# Substitutions in a minibinder for flavodoxin

Our target was flavodoxin from Vibrionaceae.

Target sequence: MINQPDVAAIKNQWLFDQVNVEFPTEESLQGRDLYQKAVVQRSSRPFIELTEEPNLSLLEEVYLVDFHRMTIWFALLQASLWSDKNDQSKVIEFFTQIIYSAPCELYLGFQNGEPVAAGIVTSTSHEILISDIVTLDKNAFGGEDVFTRLLLAKWRANHECNGNVFIEQ

Starting binder: SIEKKLRRKVAADILYQYFGPEIVEEYEKVEDDKEKLEELAEELAERAKEKGLPKIDYEFLKDLLID

Predicted starting complex, target first:
Amino acid sequence: MINQPDVAAIKNQWLFDQVNVEFPTEESLQGRDLYQKAVVQRSSRPFIELTEEPNLSLLEEVYLVDFHRMTIWFALLQASLWSDKNDQSKVIEFFTQIIYSAPCELYLGFQNGEPVAAGIVTSTSHEILISDIVTLDKNAFGGEDVFTRLLLAKWRANHECNGNVFIEQ
Amino acid sequence: SIEKKLRRKVAADILYQYFGPEIVEEYEKVEDDKEKLEELAEELAERAKEKGLPKIDYEFLKDLLID
């Protein structure tokens, strides 16, 4: 908890609250517990942005999740971080309950029409967090570092924030 | 298809979590009827508004319930 930026706590609470509902399913609560166990092992650090222009053809393949089918693709990619099939099922249940809202935005990266990368951008008036980055392999988008930089570039195209950028790993 | 089944399971789970089991039963009776699904989305959007759940609006419910 020491050295965790405020934006990281905001992202975690936003996700935990997605299943704080009148009739939660047991599987979604178990998925939240699995995510929470994983996220407490992570830390956030300042992210150093490059001055190079992003690869425009790859940037065009990064999409904001803004309809339900995309949330399912996002959940399937996130679940690949768990090796146990029962745990994957619970995590999928949890992530598919997300309803889009500020301050968190979910993104997908596509290659050859297939979703191969995912991540979250969370922002406040003065902090930006890139988190929950997953790629299916090291060649998807050139790997996690390249996708992370493309994700931030896509986010900056639509937002006016001069805050400090952090990455959670 | 398998993707359709997963989408409908997730839709039913979201309906359950916010509205309870009777609404899930209603959805399952009409899940192939686009006109009835639009009517259900309108009714549920109004109920969600009354419950103070502004993110569960008509456009979200149409996207959720209709393939």

All the structures and binding outcomes were computed, and none was measured.

## Mutant 1

We began with K to E at position 4, Q to N at position 17 and Y to H at position 18, in the binder's first helix, and the predicted result was a gain in binding over the starting design.

E4 formed a new salt bridge with target R69. The shorter N17 packed less widely but added a backbone hydrogen bond to target E22, while H18 kept the tyrosine's contacts with target V21 and I99. No substitution could take sole credit, and together they became our incumbent, the design to beat.

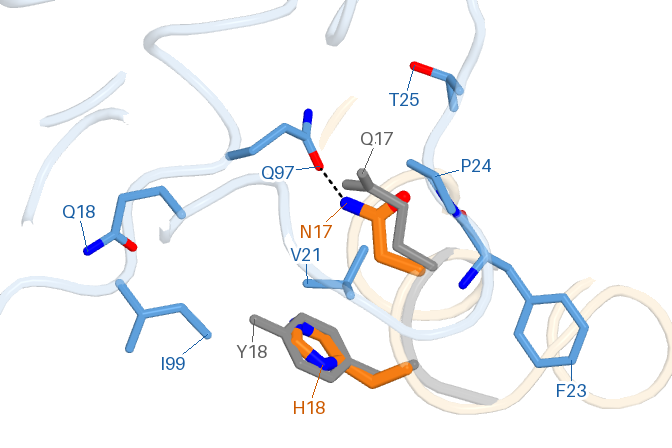
Q to N at position 17 and Y to H at position 18 near target V21, F23 and I99, with old side chains gray, new ones orange and target residues blue. These views use one predicted model apiece and draw its polar contacts as dashes; the discussion ignores those that don't recur across predictions.

## Mutant 2

V to S at position 10 on the binder: predicted binding went up against the incumbent.

Valine had rested against target H68, I72 and T96. Serine hydrogen-bonded to H68 and the T96 backbone, suggesting that a small hydroxyl satisfied polar groups that valine could only cover. Binder D13 also gained a hydrogen bond to target Q97. This became the incumbent.

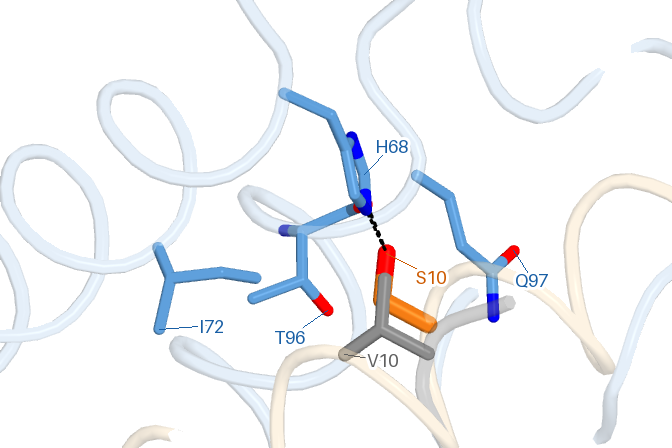
V to S at position 10, with target H68, I72 and T96.

## Mutant 3

Modelled with the target, the mutant carrying R to L at position 7, R to I at position 47 and F to H at position 60 seemed to bind about as well as the incumbent.

L7 removed a positive charge near target R69, but H60, in helix 4, lost contact with target Y100. Those effects may have cancelled. Position 47 had no lasting target contact either way. The incumbent stayed.

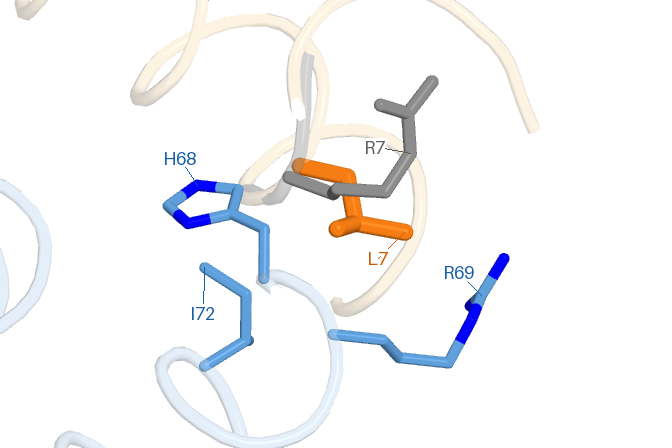
R to L at position 7, with target H68, R69 and I72.

## Mutant 4

We next examined R to L at position 7, I to E at position 56 and F to H at position 60, and the prediction was a large loss in binding.

The binder's loop residue I56 had leaned on target I99, whereas glutamate only grazed target Y100 and S101. Since the other substitutions appeared in mutant 3, the likely problem was a charge replacing a hydrophobic contact.

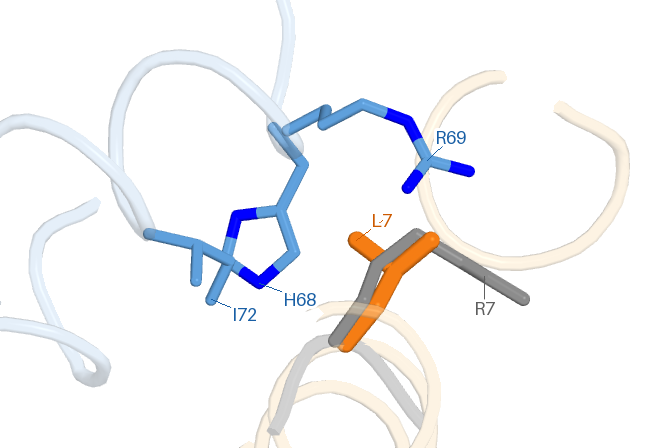
R to L at position 7, beside target H68, R69 and I72.

## Mutant 5

S to E at position 10, Y to F at position 16 and N to T at position 17: predicted binding fell far below the incumbent's.

The original residues had engaged target H68, T96 and the stretch around F23. The mutant could not be placed reliably, so contacts could not identify the cause.

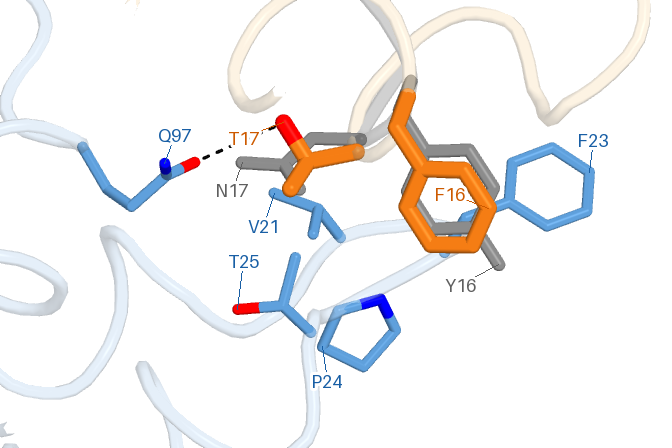
N to T at position 17 and Y to F at position 16, with target V21, F23 and T25.

## Mutant 6

With D to S at position 13, the modelled binder seemed neither stronger nor weaker than the incumbent.

Serine replaced a like-charge encounter with target E93 by a hydrogen bond, but surrendered the bond to target Q97. Apparently the trade was even, and it was not kept.

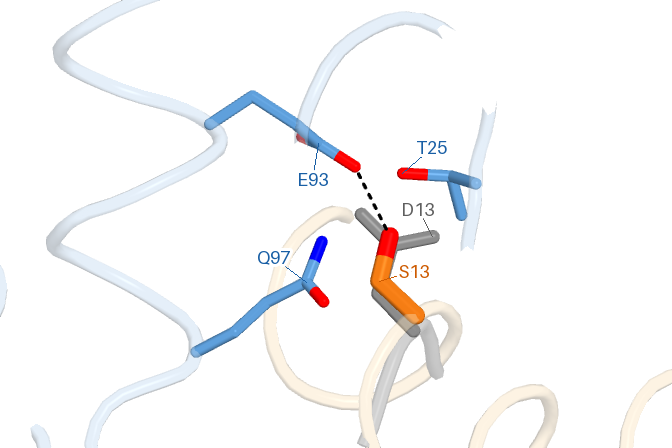
D to S at position 13, with target E93 and Q97.

## Mutant 7

For I to V at position 14, N to Q at position 17 and G to S at position 20, the computed result was a large loss in binding.

Q17 spread across more of the target, but the smaller V14 scarcely reached target Q97, and binder D13 let go of it. Replacing the loop glycine might also have strained the binder.

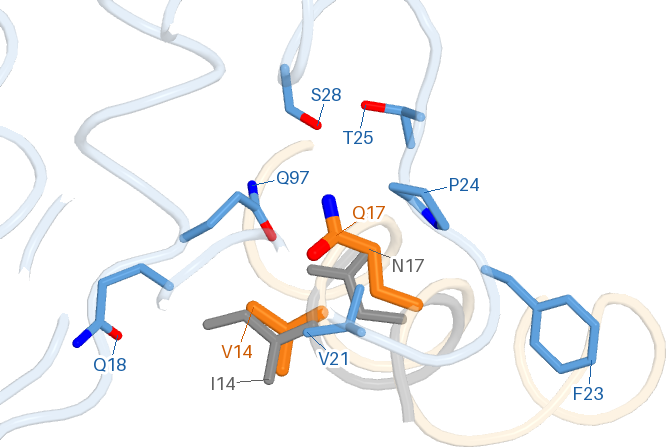
N to Q at position 17 and I to V at position 14, with target V21, F23 and Q97.

## Mutant 8

D to N at position 63, in helix 4: predicted binding was flat, and the incumbent stayed.

Asparagine kept the contact with target F67 and the hydrogen bond to the target's H68 backbone, but lost the bond to target Y100. Neither that bond nor the charge appeared essential.

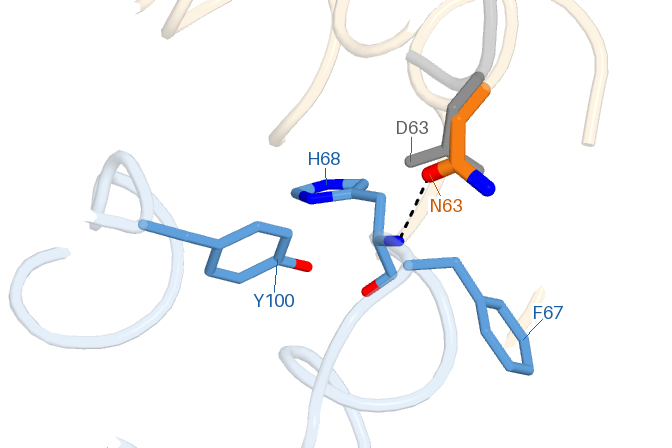
D to N at position 63, with target F67, H68 and Y100.

## Mutant 9

The mutant with A to I at position 11, D to S at position 13 and F to V at position 19 was modelled as a far weaker binder.

I11, like alanine, only brushed target H68, and V19 lost a faint contact with target F23. S13 alone had been tolerated, so suspicion fell on the beta-branched newcomers, which may have unsettled helix 1.

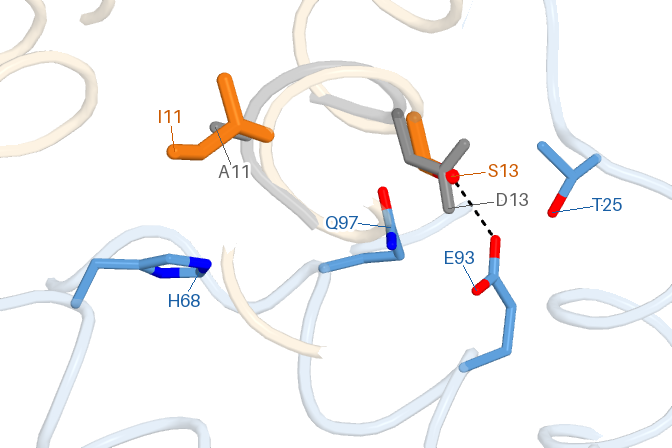
D to S at position 13 and A to I at position 11, with target H68, E93 and Q97.

## Mutant 10

We then examined N to I at position 17, and the prediction was a large loss in binding relative to the incumbent.

Isoleucine kept the backbone bonds to target E22 and F23 and added packing against F23 and Q97. However, binder D13 lost its bond to target Q97. A hydrophobic side chain perhaps suited this partly polar site poorly.

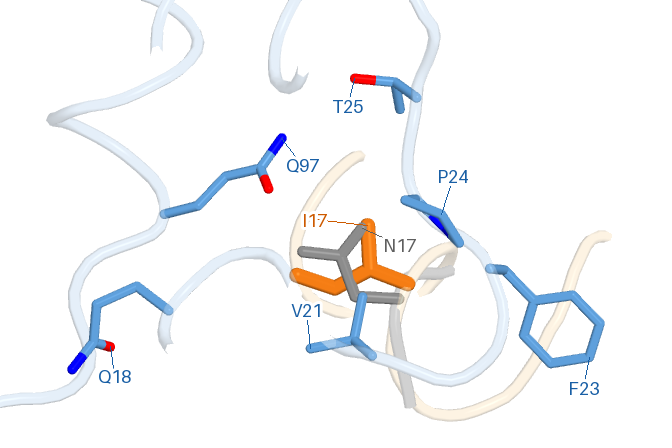
N to I at position 17, with target V21, F23 and Q97.

## Mutant 11

I to V at position 56 on the binder: predicted binding held level, leaving the incumbent in place.

The shorter valine only skimmed target I99. Set beside mutant 4, this suggested that staying hydrophobic mattered more here than close packing.

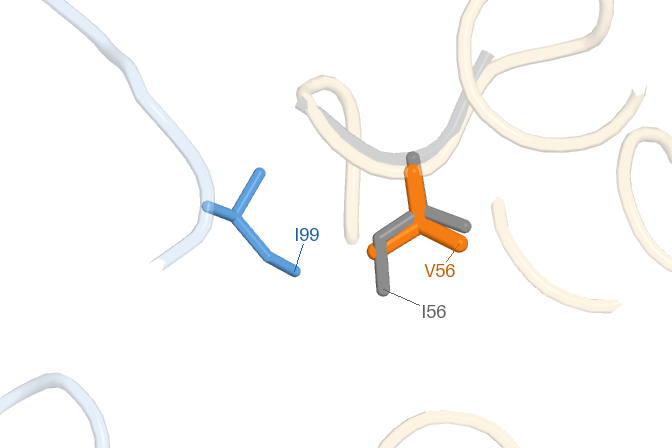
I to V at position 56, with target I99.

## Mutant 12

Modelled in the complex, E to R at position 4 seemed to make no difference to binding, and it was not kept.

The salt bridge to target R69 vanished with nothing replacing it, so that bridge probably contributed little to the gain in mutant 1.

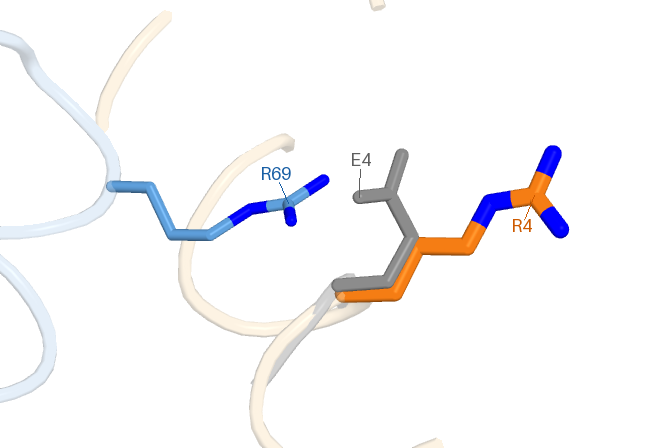
E to R at position 4, with target R69.

## Mutant 13

For L to W at position 6, R to M at position 7 and F to L at position 19, the predicted result was a loss in binding.

L6 had nestled among target I72, L76 and I92, and the bulkier tryptophan lost L76. M7 removed the like charge near target R69, while L19 lost touch with target F23. Their effects could not be separated.

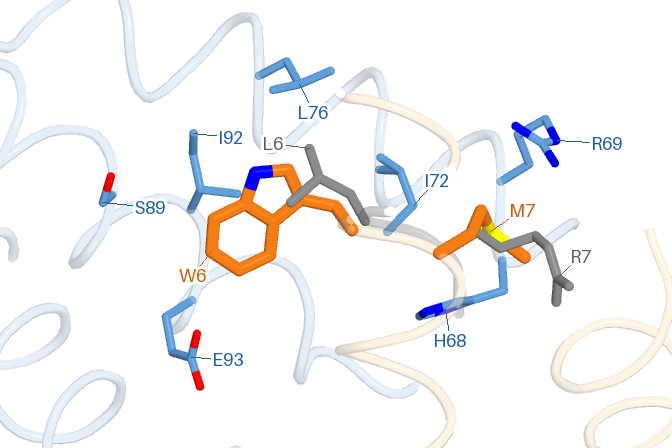
L to W at position 6 and R to M at position 7, with target R69, I72, L76 and I92.

## Mutant 14

D to A at position 13, G to I at position 20 and K to V at position 55: predicted binding dropped sharply.

Alanine's side chain could not hydrogen-bond to target Q97, and V55 kept target I99 but lost S101. As in mutant 7, the loop glycine was gone, a plausible but unisolated cause.

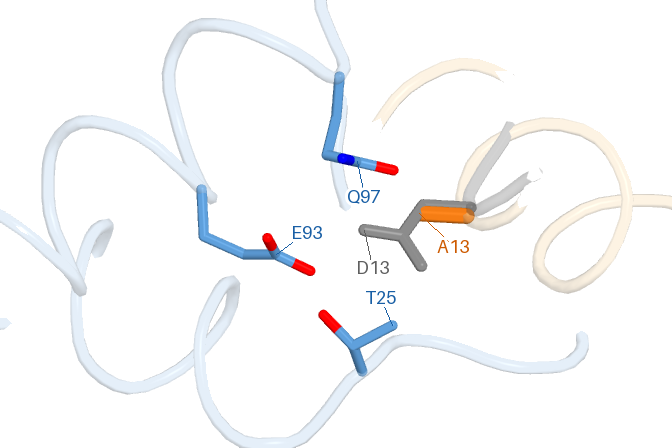
D to A at position 13, with target E93 and Q97.

## Mutant 15

The mutant with D to N at position 13 seemed, as modelled, to bind much like the incumbent, which stayed.

Like serine, asparagine hydrogen-bonded to target E93 instead of Q97 while still lying against Q97, apparently another even exchange.

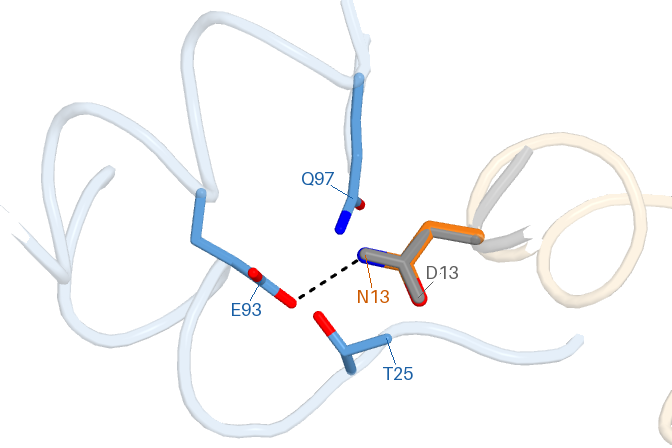
D to N at position 13, with target E93 and Q97.

## Mutant 16

When we examined N to L at position 17, the computed result was a large loss in binding.

Leucine lost the backbone bond to target E22 and settled against target Q97, which binder D13 released. This echoed the isoleucine result, suggesting that beta-branching alone had not been the trouble.

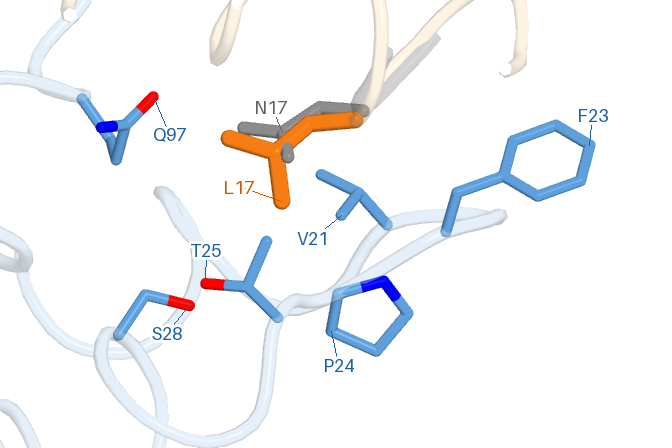
N to L at position 17, with target V21, F23 and Q97.

## Mutant 17

F to Q at position 19 on the binder: predicted binding went down against the incumbent.

Both residues merely grazed target F23, so local contacts did not explain it, although the distant binder E3 lost its packing against target W73. Phenylalanine may have supported the binder's own fold.

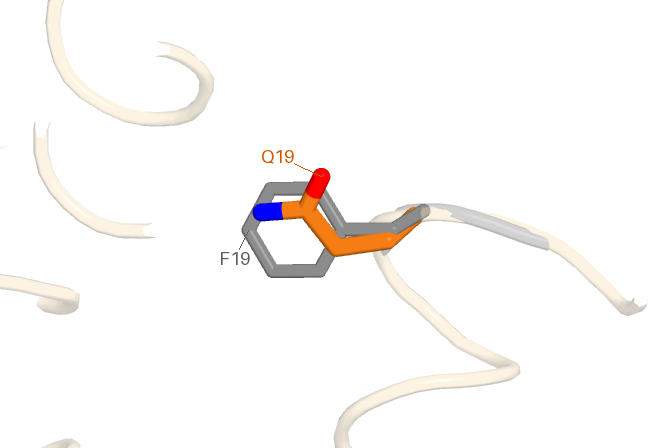
F to Q at position 19, with no target residue near enough to draw.

## What the predictions favored

The best design was mutant 2, predicted to bind far better than the start, with a confidently modelled interface. It carried K to E at position 4, V to S at position 10, Q to N at position 17 and Y to H at position 18.

Final binder: SIEEKLRRKSAADILYNHFGPEIVEEYEKVEDDKEKLEELAEELAERAKEKGLPKIDYEFLKDLLID

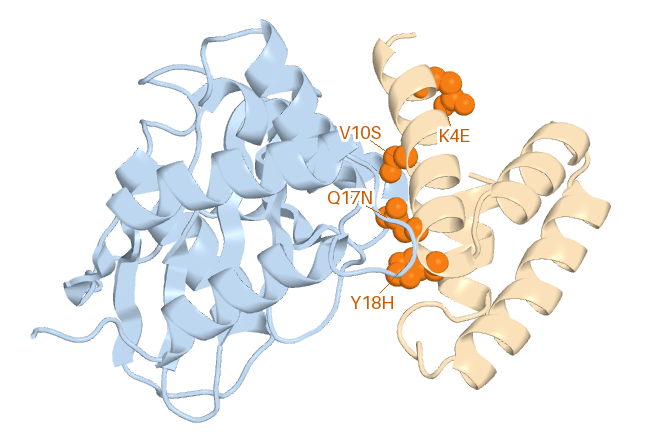
The final complex, with the target pale blue, the binder pale orange and the substituted side chains as orange spheres.

So what did this target want? The predictions favored compact polar side chains along helix 1: serine at position 10 for target H68 and T96, asparagine at 17 beside target V21 to F23, and aspartate, serine or asparagine at 13 near target E93 and Q97. Hydrophobic contacts flanked them, with binder L6 against target I72, L76 and I92, and binder I56 and F60 against target I99. Position 63 reached the target's H68 backbone with either aspartate or asparagine, and the charge at position 4 mattered little.

The clearest things to avoid were isoleucine or leucine at position 17 and glutamine in place of binder F19. Less certainly, because they came only in combinations, the predictions also disfavored a negative charge at position 56 and the loss of binder G20.